Reading side-chain swaps in a minibinder against acetate–CoA ligase

The target, from Cyberlindnera acetate–CoA ligase [ADP-forming] I: MAFFTPQRVYAVLGASTNPSKFGNIITNWYINHSLPAIPVNPTSSEILTLKTSPTLTDAIKTAYAEHPDIDGISVSVVTPPQISKKAMEDLGKEVKSVWFQPGSYDQESIDIAKSKGVEVIAGGKCILVLGESMMTAAKL

The starting minibinder, 91 residues long: SAEERFERFFNRFDFEAFAEEFADEDDPEFYAKFLKLAGKIKSARTIESAERYIALLEELLREANEFYRSQVEFLLEVLRERLAILRRRAQ

In silico complex, binder last:
């Protein structure tokens, strides 16, 4: 399993400025665990003190510019399934793992991500519940 | 501890807001049931109530389309962990 590694940067696809939205809560989770995260949102320039990227492609560029020695990108997906599917079609090789949060995917989204060689977490698993134990297992 | 981390999540998370955020207009009857149960998650304060809401969510899971399946599974995972904690404390 490769979602968490010491040399990974994280992207939150579907991050939000609204504190009641899942994408805000997940972005805040990364901040509270001191993990380097880039919120992805098409219209906002900043979410929870973090500068946003308008697309996942831009987030990847920012990640490598700010952290040149990383081993890749892990993505928390918090978008509706149609948006998630489109993002999976455009994944670059830099993305090593994708965690589809509850409500963010259908089977087609999973199949596309897997066809790109990406490690996938799905099936109702939520980073808010499982993230800390998985960090511990990865020795973070 | 894992129990303390789960308890903080459980107490802080707004399950009803989660259900509203990911609504699917194609199945309004299912959505109404899902929203009602999401609003009851924090009411699972006893073994009996947690078991009752788990049973209701298991029934709802059998009705769920592909879109709602992961969301219902998420609520079930939460309540099953809640039930496990309640049972340990009762020993």
């Amino acid at each position: 399993m490769a979602f968490f590694t010491p040399q990974r940067v994280y992207a939150v696809l579907g991050a939000s400025t609204n504190p009641s939205k899942f994408g805000n809560i997940i972005t805040n989770w990364y901040i509270n665990h001191s993990l380097p995260a880039i919120p992805v949102n098409p219209t906002s320039s900043e979410i929870l003190t973090l500068k946003t990227s308008p697309t996942l492609t831009d987030a990847i560029k920012t990640a490598y510019a700010e952290h040149p020695d990383i081993d890749g990108i892990s993505v928390s997906v918090v978008t509706p399934p149609q948006i998630s599917k489109k993002a999976m079609e455009d994944l670059g090789k830099e993305v090593k793992s994708v965690w589809f949060q509850p409500g963010s995917y259908d089977q087609e989204s999973i199949d596309i991500a897997k066809s790109k060689g990406v490690e996938v977490i799905a099936g109702g698993k939520c980073i808010l519940v499982l993230g800390e134990s998985m960090m511990t297992a990865a020795k973070l | 501890s894992a129990e303390e981390r789960f308890e903080r999540f459980f107490n802080r998370f707004d399950f009803e807001a989660f259900a509203e955020e990911f609504a699917d207009e194609d199945d309004p009857e299912f959505y109404a049931k899902f929203l009602k149960l999401a609003g009851k998650i924090k009411s699972a304060r006893t073994i009996e109530s947690a078991e009752r809401y788990i049973a209701l969510l298991e029934e709802l899971l059998r009705e769920a389309n592909e879109f709602y399946r992961s969301q219902v599974e998420f609520l079930l995972e939460v309540l099953r962990e809640r039930l496990a904690i309640l049972r340990r404390r009762a020993q």

The target site combines loops (Ser20–Lys21, Val78–Pro80, Pro102–Gly103, Tyr105–Asp106 and Gly123–Cys126) with the helical residues Phe22, Pro81, Gln107, Leu128, Val129 and Glu132. The binder meets it with helices 1, 2 and 5 and nearby loops. All structures and effects on binding here are computed by a structure prediction model, not measured. Each candidate is compared with the baseline, the best design so far, and swaps always refer to the binder.

Problem 1. How does F9I + A17L + E21Y + S70N fare?

Solution. It ranks far worse, with no reliable placement on the target. In the baseline, binder Phe9 rests on target Leu128 and Val129, while binder Glu21 and Ser70 hydrogen-bond to the target backbone at Phe22 and Gly103. Binder Ala17 has no lasting contact. Any of the three disturbed contact points could matter.

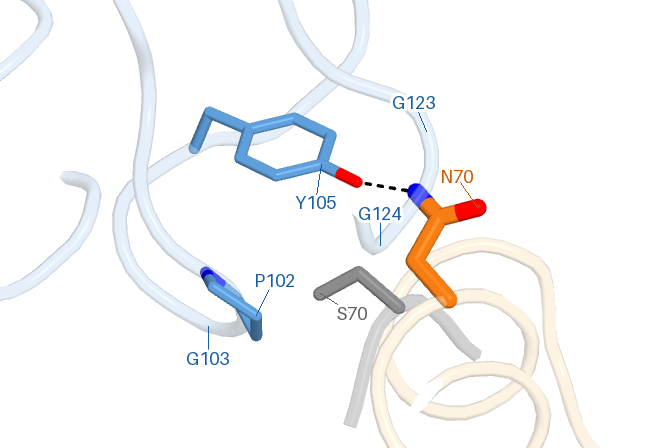
S70N near target Pro102, Gly103 and Tyr105, with the old side chain gray, the new one orange and target residues blue. Each close-up shows one of several predicted models, with close polar atoms joined by dashes; the text goes by what most predictions agree on, which may be fewer bonds.

Problem 2. What follows from E21A + E73N?

Solution. Predicted affinity is far lower, and the docking becomes uncertain. Binder Glu73 only grazes target Gly123 and Gly124, whereas binder Glu21 lies against target Lys21 and makes a backbone hydrogen bond. Alanine's lone methyl group offers little in its place, making E21A the likelier cause.

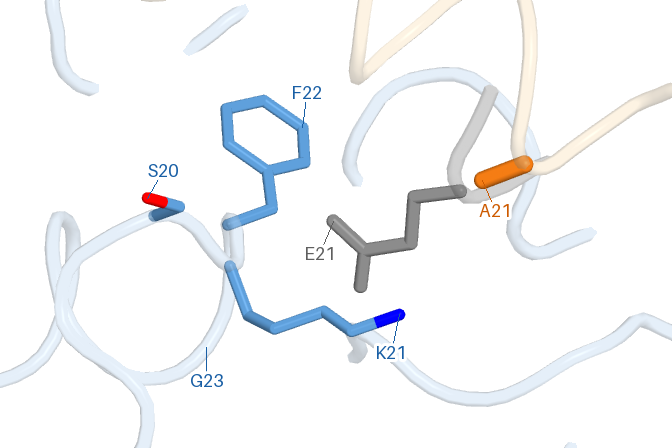
E21A beside target Ser20, Lys21, Phe22 and Gly23.

Problem 3. What does A19V + L37I do?

Solution. It is predicted to be harmless, and the baseline stays. Neither position, in helices 2 and 3, holds a target contact before or after. Binder Phe6 picks up target Val129 without shifting the rank.

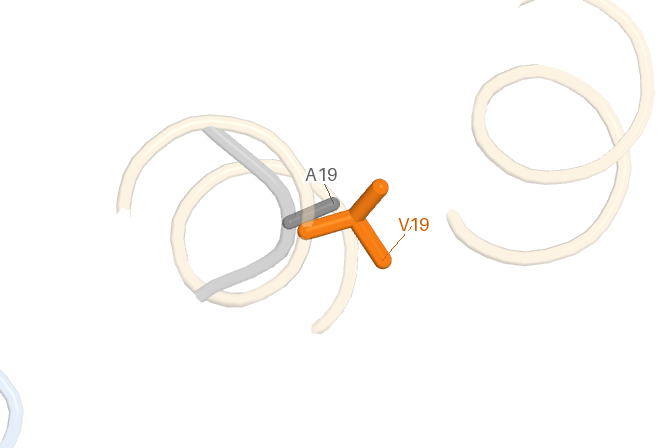
A19V, with no target residue close enough to draw.

Problem 4. Where does F18W + E21V rank?

Solution. It is far inferior by the score, without a dependable binding position. Binder Phe18 sits on target Phe22 and Pro102, where tryptophan may be too bulky. Valine at 21 also gives up a side chain that can hydrogen-bond.

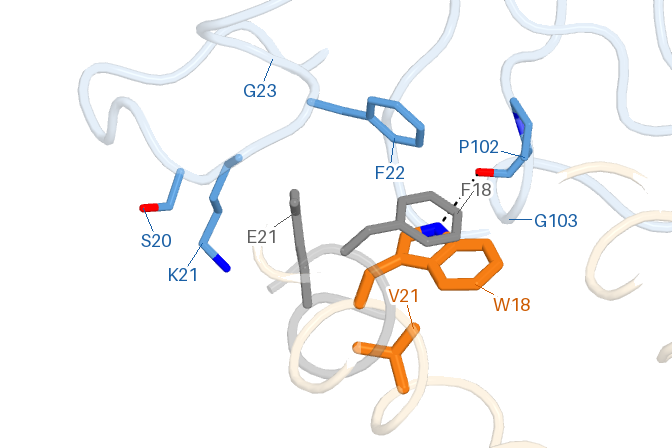
F18W + E21V near target Lys21, Phe22 and Pro102.

Problem 5. How does F18L + E77I compare?

Solution. Predicted affinity is far higher, and both swaps enter the baseline. Binder Leu18 keeps target Phe22 but lets go of Pro102. In helix 5, binder Glu77 only brushes target Gly124 and Lys125, while Ile77 settles against both. A nonpolar side chain plausibly suits the exposed glycine backbone and the lysine's hydrocarbon stem, though the two swaps are not separated.

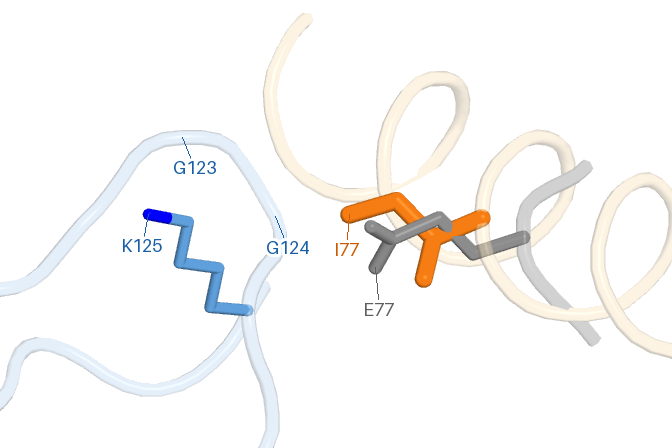
E77I beside target Gly123, Gly124 and Lys125.

Problem 6. What is the effect of L56R + E81M?

Solution. The rank is about level, so neither swap is kept. Binder position 56 stays off the interface. Binder Met81 reaches target Val129, which Glu81 does not, but binder Glu21 stops packing against target Phe22. The gain and loss may cancel.

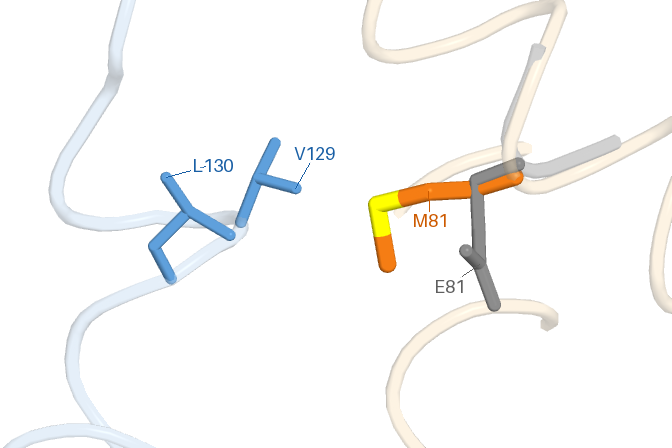
E81M near target Val129 and Leu130.

Problem 7. How does R5K + E16S + S70Q + I77W perform?

Solution. It ranks far worse, and the model cannot place it with confidence. Binder Arg5 forms a salt bridge with target Glu132, which lysine could in principle keep, and binder Glu16 has no stable contact. Glutamine at 70 and tryptophan at 77 add bulk against the target's glycine-bearing loops, so crowding is one possible cause.

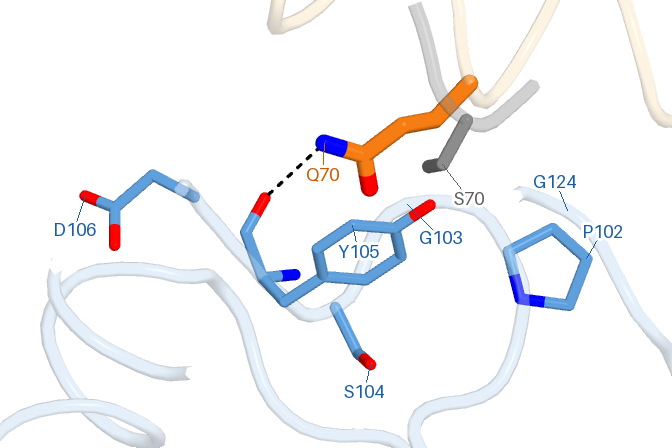
S70Q near target Gly103, Tyr105 and Asp106.

Problem 8. What happens with R45K + E66D?

Solution. Predicted affinity is essentially unchanged, and the baseline stands. Binder position 45 remains out of contact. The shorter binder Asp66 adds a hydrogen bond to the backbone of target Gln107 but, like Glu66, sits near the equally negative target Asp106. Binder Glu21 again loses its packing on target Phe22.

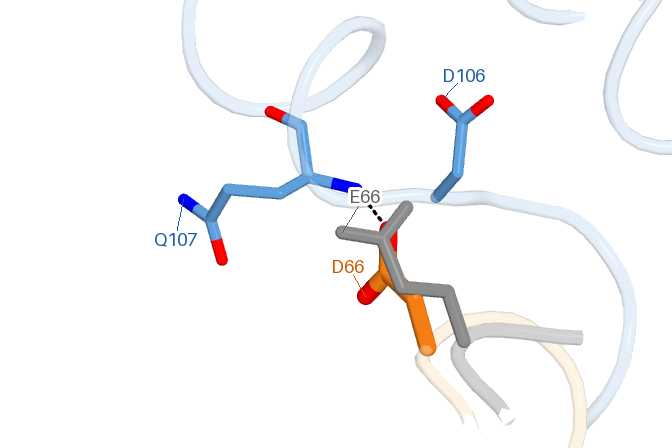
E66D beside target Asp106 and Gln107.

Problem 9. What does F13L + F22H bring?

Solution. It is predicted to be very harmful. Of these binder loop residues, Leu13 keeps target Leu128 but loses target Phe22, and His22 keeps target Gly103 but loses target Phe22 and Val78. Smaller or more polar side chains apparently cover this hydrophobic patch less well than the two phenyl rings.

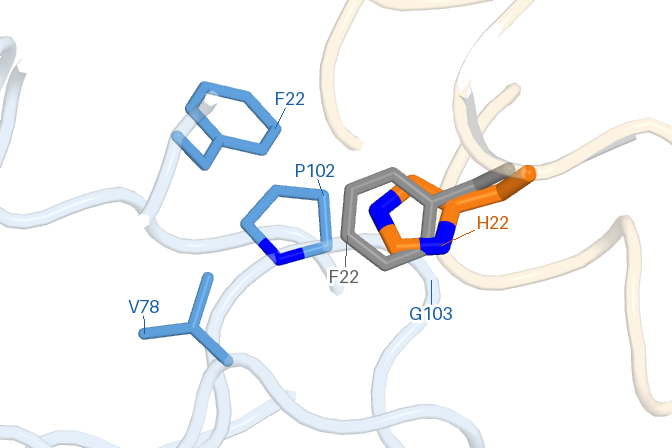
F22H near target Phe22, Val78, Pro102 and Gly103.

Problem 10. Where does E21Y + S70D land?

Solution. It is far inferior by the score, with no trustworthy docking. Both swaps replace residues that hydrogen-bond to the target backbone. Aspartate also puts a charge where binder Ser70 fits against target Gly103 and Tyr105, which may be costly to bury.

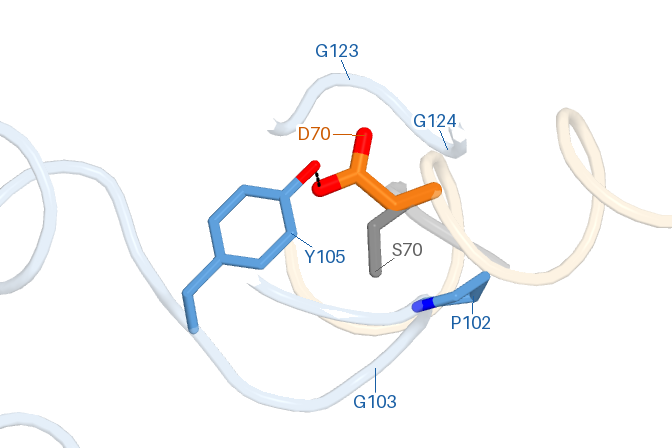
S70D near target Pro102, Gly103 and Tyr105.

Problem 11. How does E21Q + F22N + E73G + F74Q fare?

Solution. Predicted affinity is far lower, and no clear arrangement emerges. Binder Phe22 covers target Phe22, Val78 and Gly103, and binder Phe74 covers target Pro102, Gly124 and Cys126. Polar amides probably replace these rings poorly. Glycine removes the side chain touching target Gly123 and may weaken helix 5. The milder E21Q cannot be judged in this company.

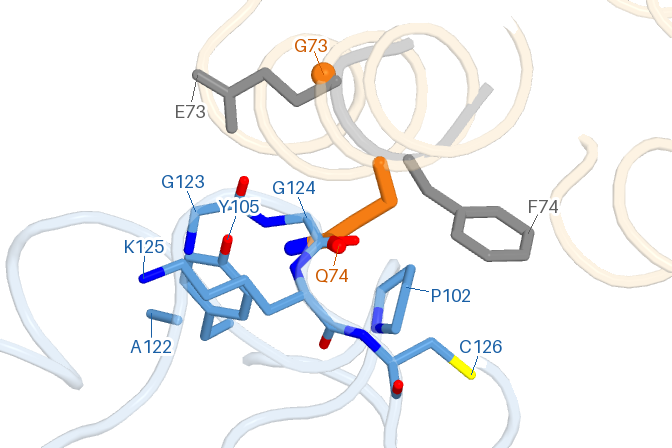
F74Q + E73G laid onto the earlier design's pose, near target Pro102, Gly123, Gly124 and Cys126.

Problem 12. What follows from L18F + E21F?

Solution. It ranks far worse. Binder Phe18 regains target Pro102. Binder Phe21 still touches target Lys21 but loses both the packing and the backbone hydrogen bond at target Phe22. That loss is a plausible cause, although position 18 changes too.

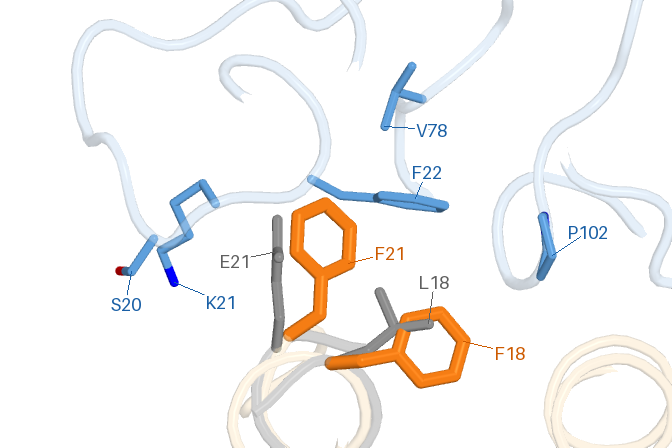
E21F + L18F near target Lys21, Phe22 and Pro102.

Problem 13. What does R5T + F9Y do?

Solution. The pair is predicted to be strongly harmful. In helix 1, binder Thr5 hydrogen-bonds to target Glu132 but cannot supply the salt bridge. Binder Tyr9 keeps target Leu128 and loses Val129, perhaps because its hydroxyl suits that nonpolar surface poorly.

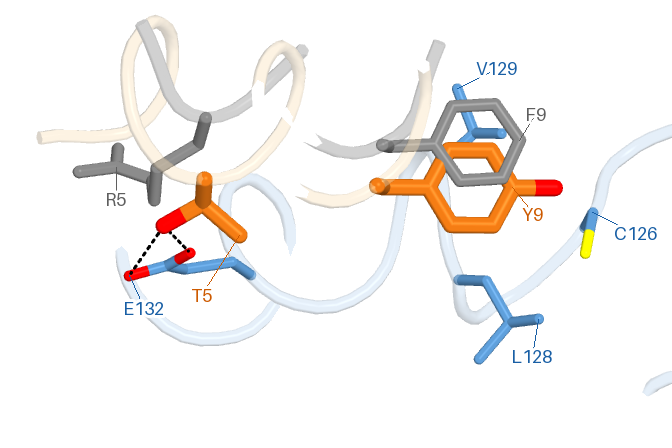
F9Y + R5T near target Leu128, Val129 and Glu132.

Problem 14. How does F22Y + E66H + F67V + F74W compare?

Solution. It is far inferior by the score, and its placement is unresolved. The swaps enlarge the packed binder rings at 22 and 74 and shrink binder Phe67, which rests on target Pro81. Histidine removes the like charge near target Asp106, but any benefit may be swamped by poorer fit.

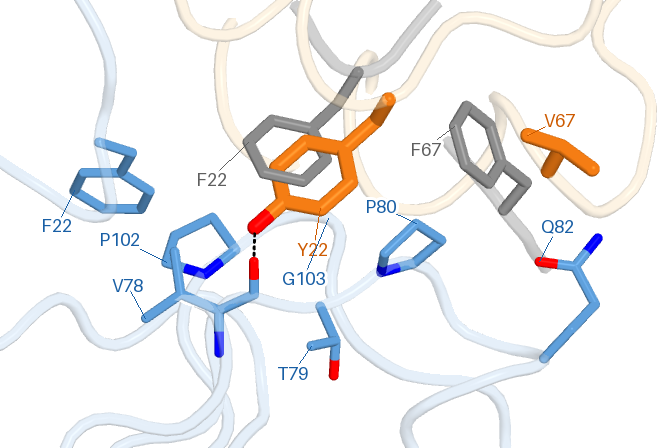
F22Y + F67V near target Phe22, Val78, Pro80 and Gly103.

Problem 15. Where does L18F + Q71M + V72I + R80E rank?

Solution. It roughly ties with the baseline and is not kept. Binder Phe18 recovers target Pro102, binder Met71 touches target Gly103 as Gln71 does, and positions 72 and 80 stay off the interface. Phenylalanine at 18 thus seems tolerable, pointing indirectly to E77I for the gain in Problem 5 and E21F for the loss in Problem 12.

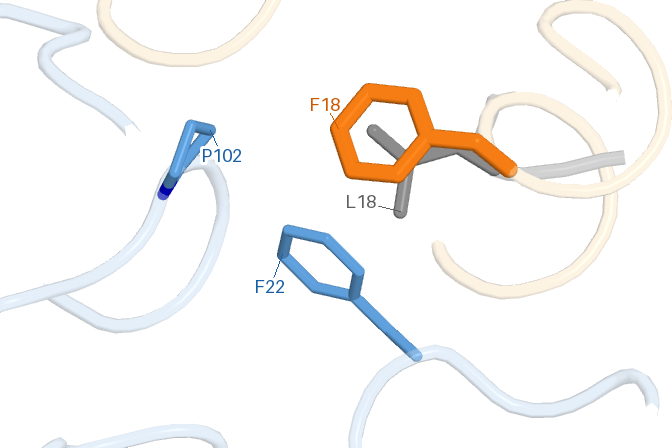
L18F beside target Phe22 and Pro102.

Problem 16. What is the effect of E51K + N65S + E66D + E81M?

Solution. It ranks better, and all four swaps join the baseline. Binder Asp66 hydrogen-bonds to the backbone of target Gln107, though it remains near target Asp106, and binder Met81 reaches target Val129. Binder Glu21 loses its packing on target Phe22, and positions 51 and 65 make no lasting contact. E66D and E81M each appear in an earlier level candidate, so their gains may add up, or the other swaps may help indirectly.

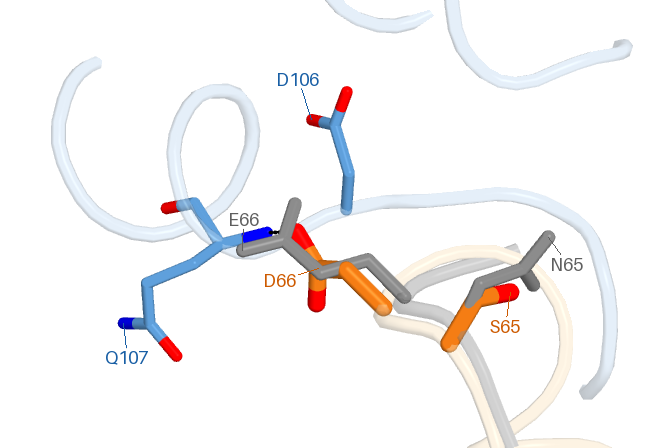
E66D + N65S near target Asp106 and Gln107.

Problem 17. What happens with L18M + S70V?

Solution. Predicted affinity is far lower, with no reliable docking. Methionine could plausibly cover target Phe22 as binder Leu18 does. Valine at 70 is branched and lacks serine's hydroxyl, making it the stronger suspect beside target Gly103.

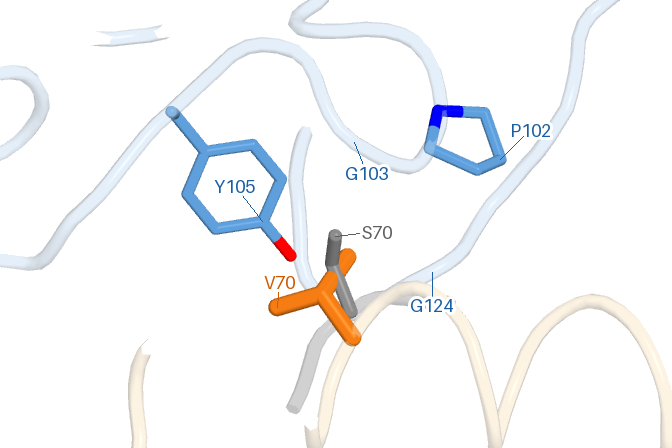
S70V near target Pro102, Gly103 and Tyr105.

Problem 18. How does F6W + F9R + F13H + S70A perform?

Solution. It ranks far worse, and the model finds no convincing placement. Binder Phe6, Phe9 and Phe13 together cover target Val129, Leu128 and Phe22. The swaps bring bulk, charge and polarity to this nonpolar strip, and alanine drops the hydroxyl at 70. No single cause can be picked out.

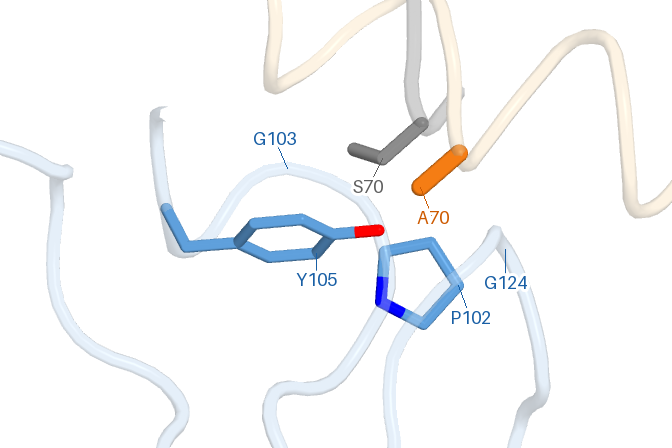
S70A laid onto the earlier design's pose, near target Gly103 and Tyr105.

The best design is the candidate from Problem 16, carrying F18L + E51K + N65S + E66D + E77I + E81M. It ranks far better than the start and has a confidently predicted interface.

Its sequence: SAEERFERFFNRFDFEALAEEFADEDDPEFYAKFLKLAGKIKSARTIESAKRYIALLEELLREASDFYRSQVEFLLIVLRMRLAILRRRAQ

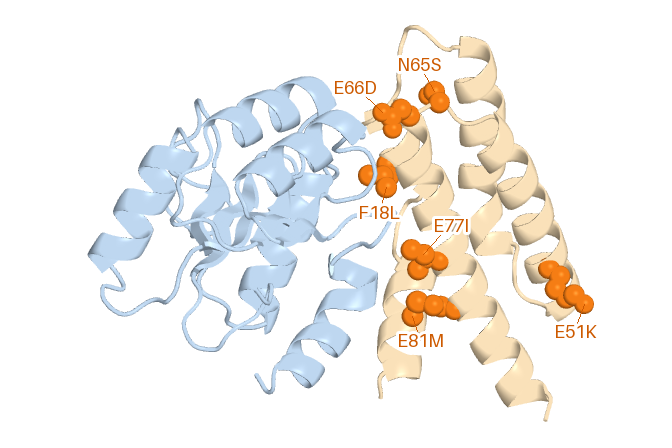
The final complex, with the target pale blue, the binder pale orange and side chains that differ from the start as orange spheres.

For this target, the predictions favor a hydrophobic face held by a few polar contacts. Binder phenylalanines at 6, 9, 13 and 22, with leucine or phenylalanine at 18, cover target Val129, Leu128, Phe22 and Val78. Along helix 5, binder Phe67 meets target Pro81, Phe74 meets target Pro102 and Cys126, Ile77 meets target Gly124 and Lys125, and Met81 meets target Val129. Among polar residues, the predictions favor binder Arg5 opposite target Glu132, and binder Glu21, Ser70 and, less certainly, Asp66 for hydrogen bonds to the target backbone.

They disfavor replacing binder Glu21 or Ser70, making the interface rings more polar, and adding tryptophan at packed positions. Every such candidate ranks far worse, though each carries several swaps, so these cautions rest on patterns and not on isolated tests.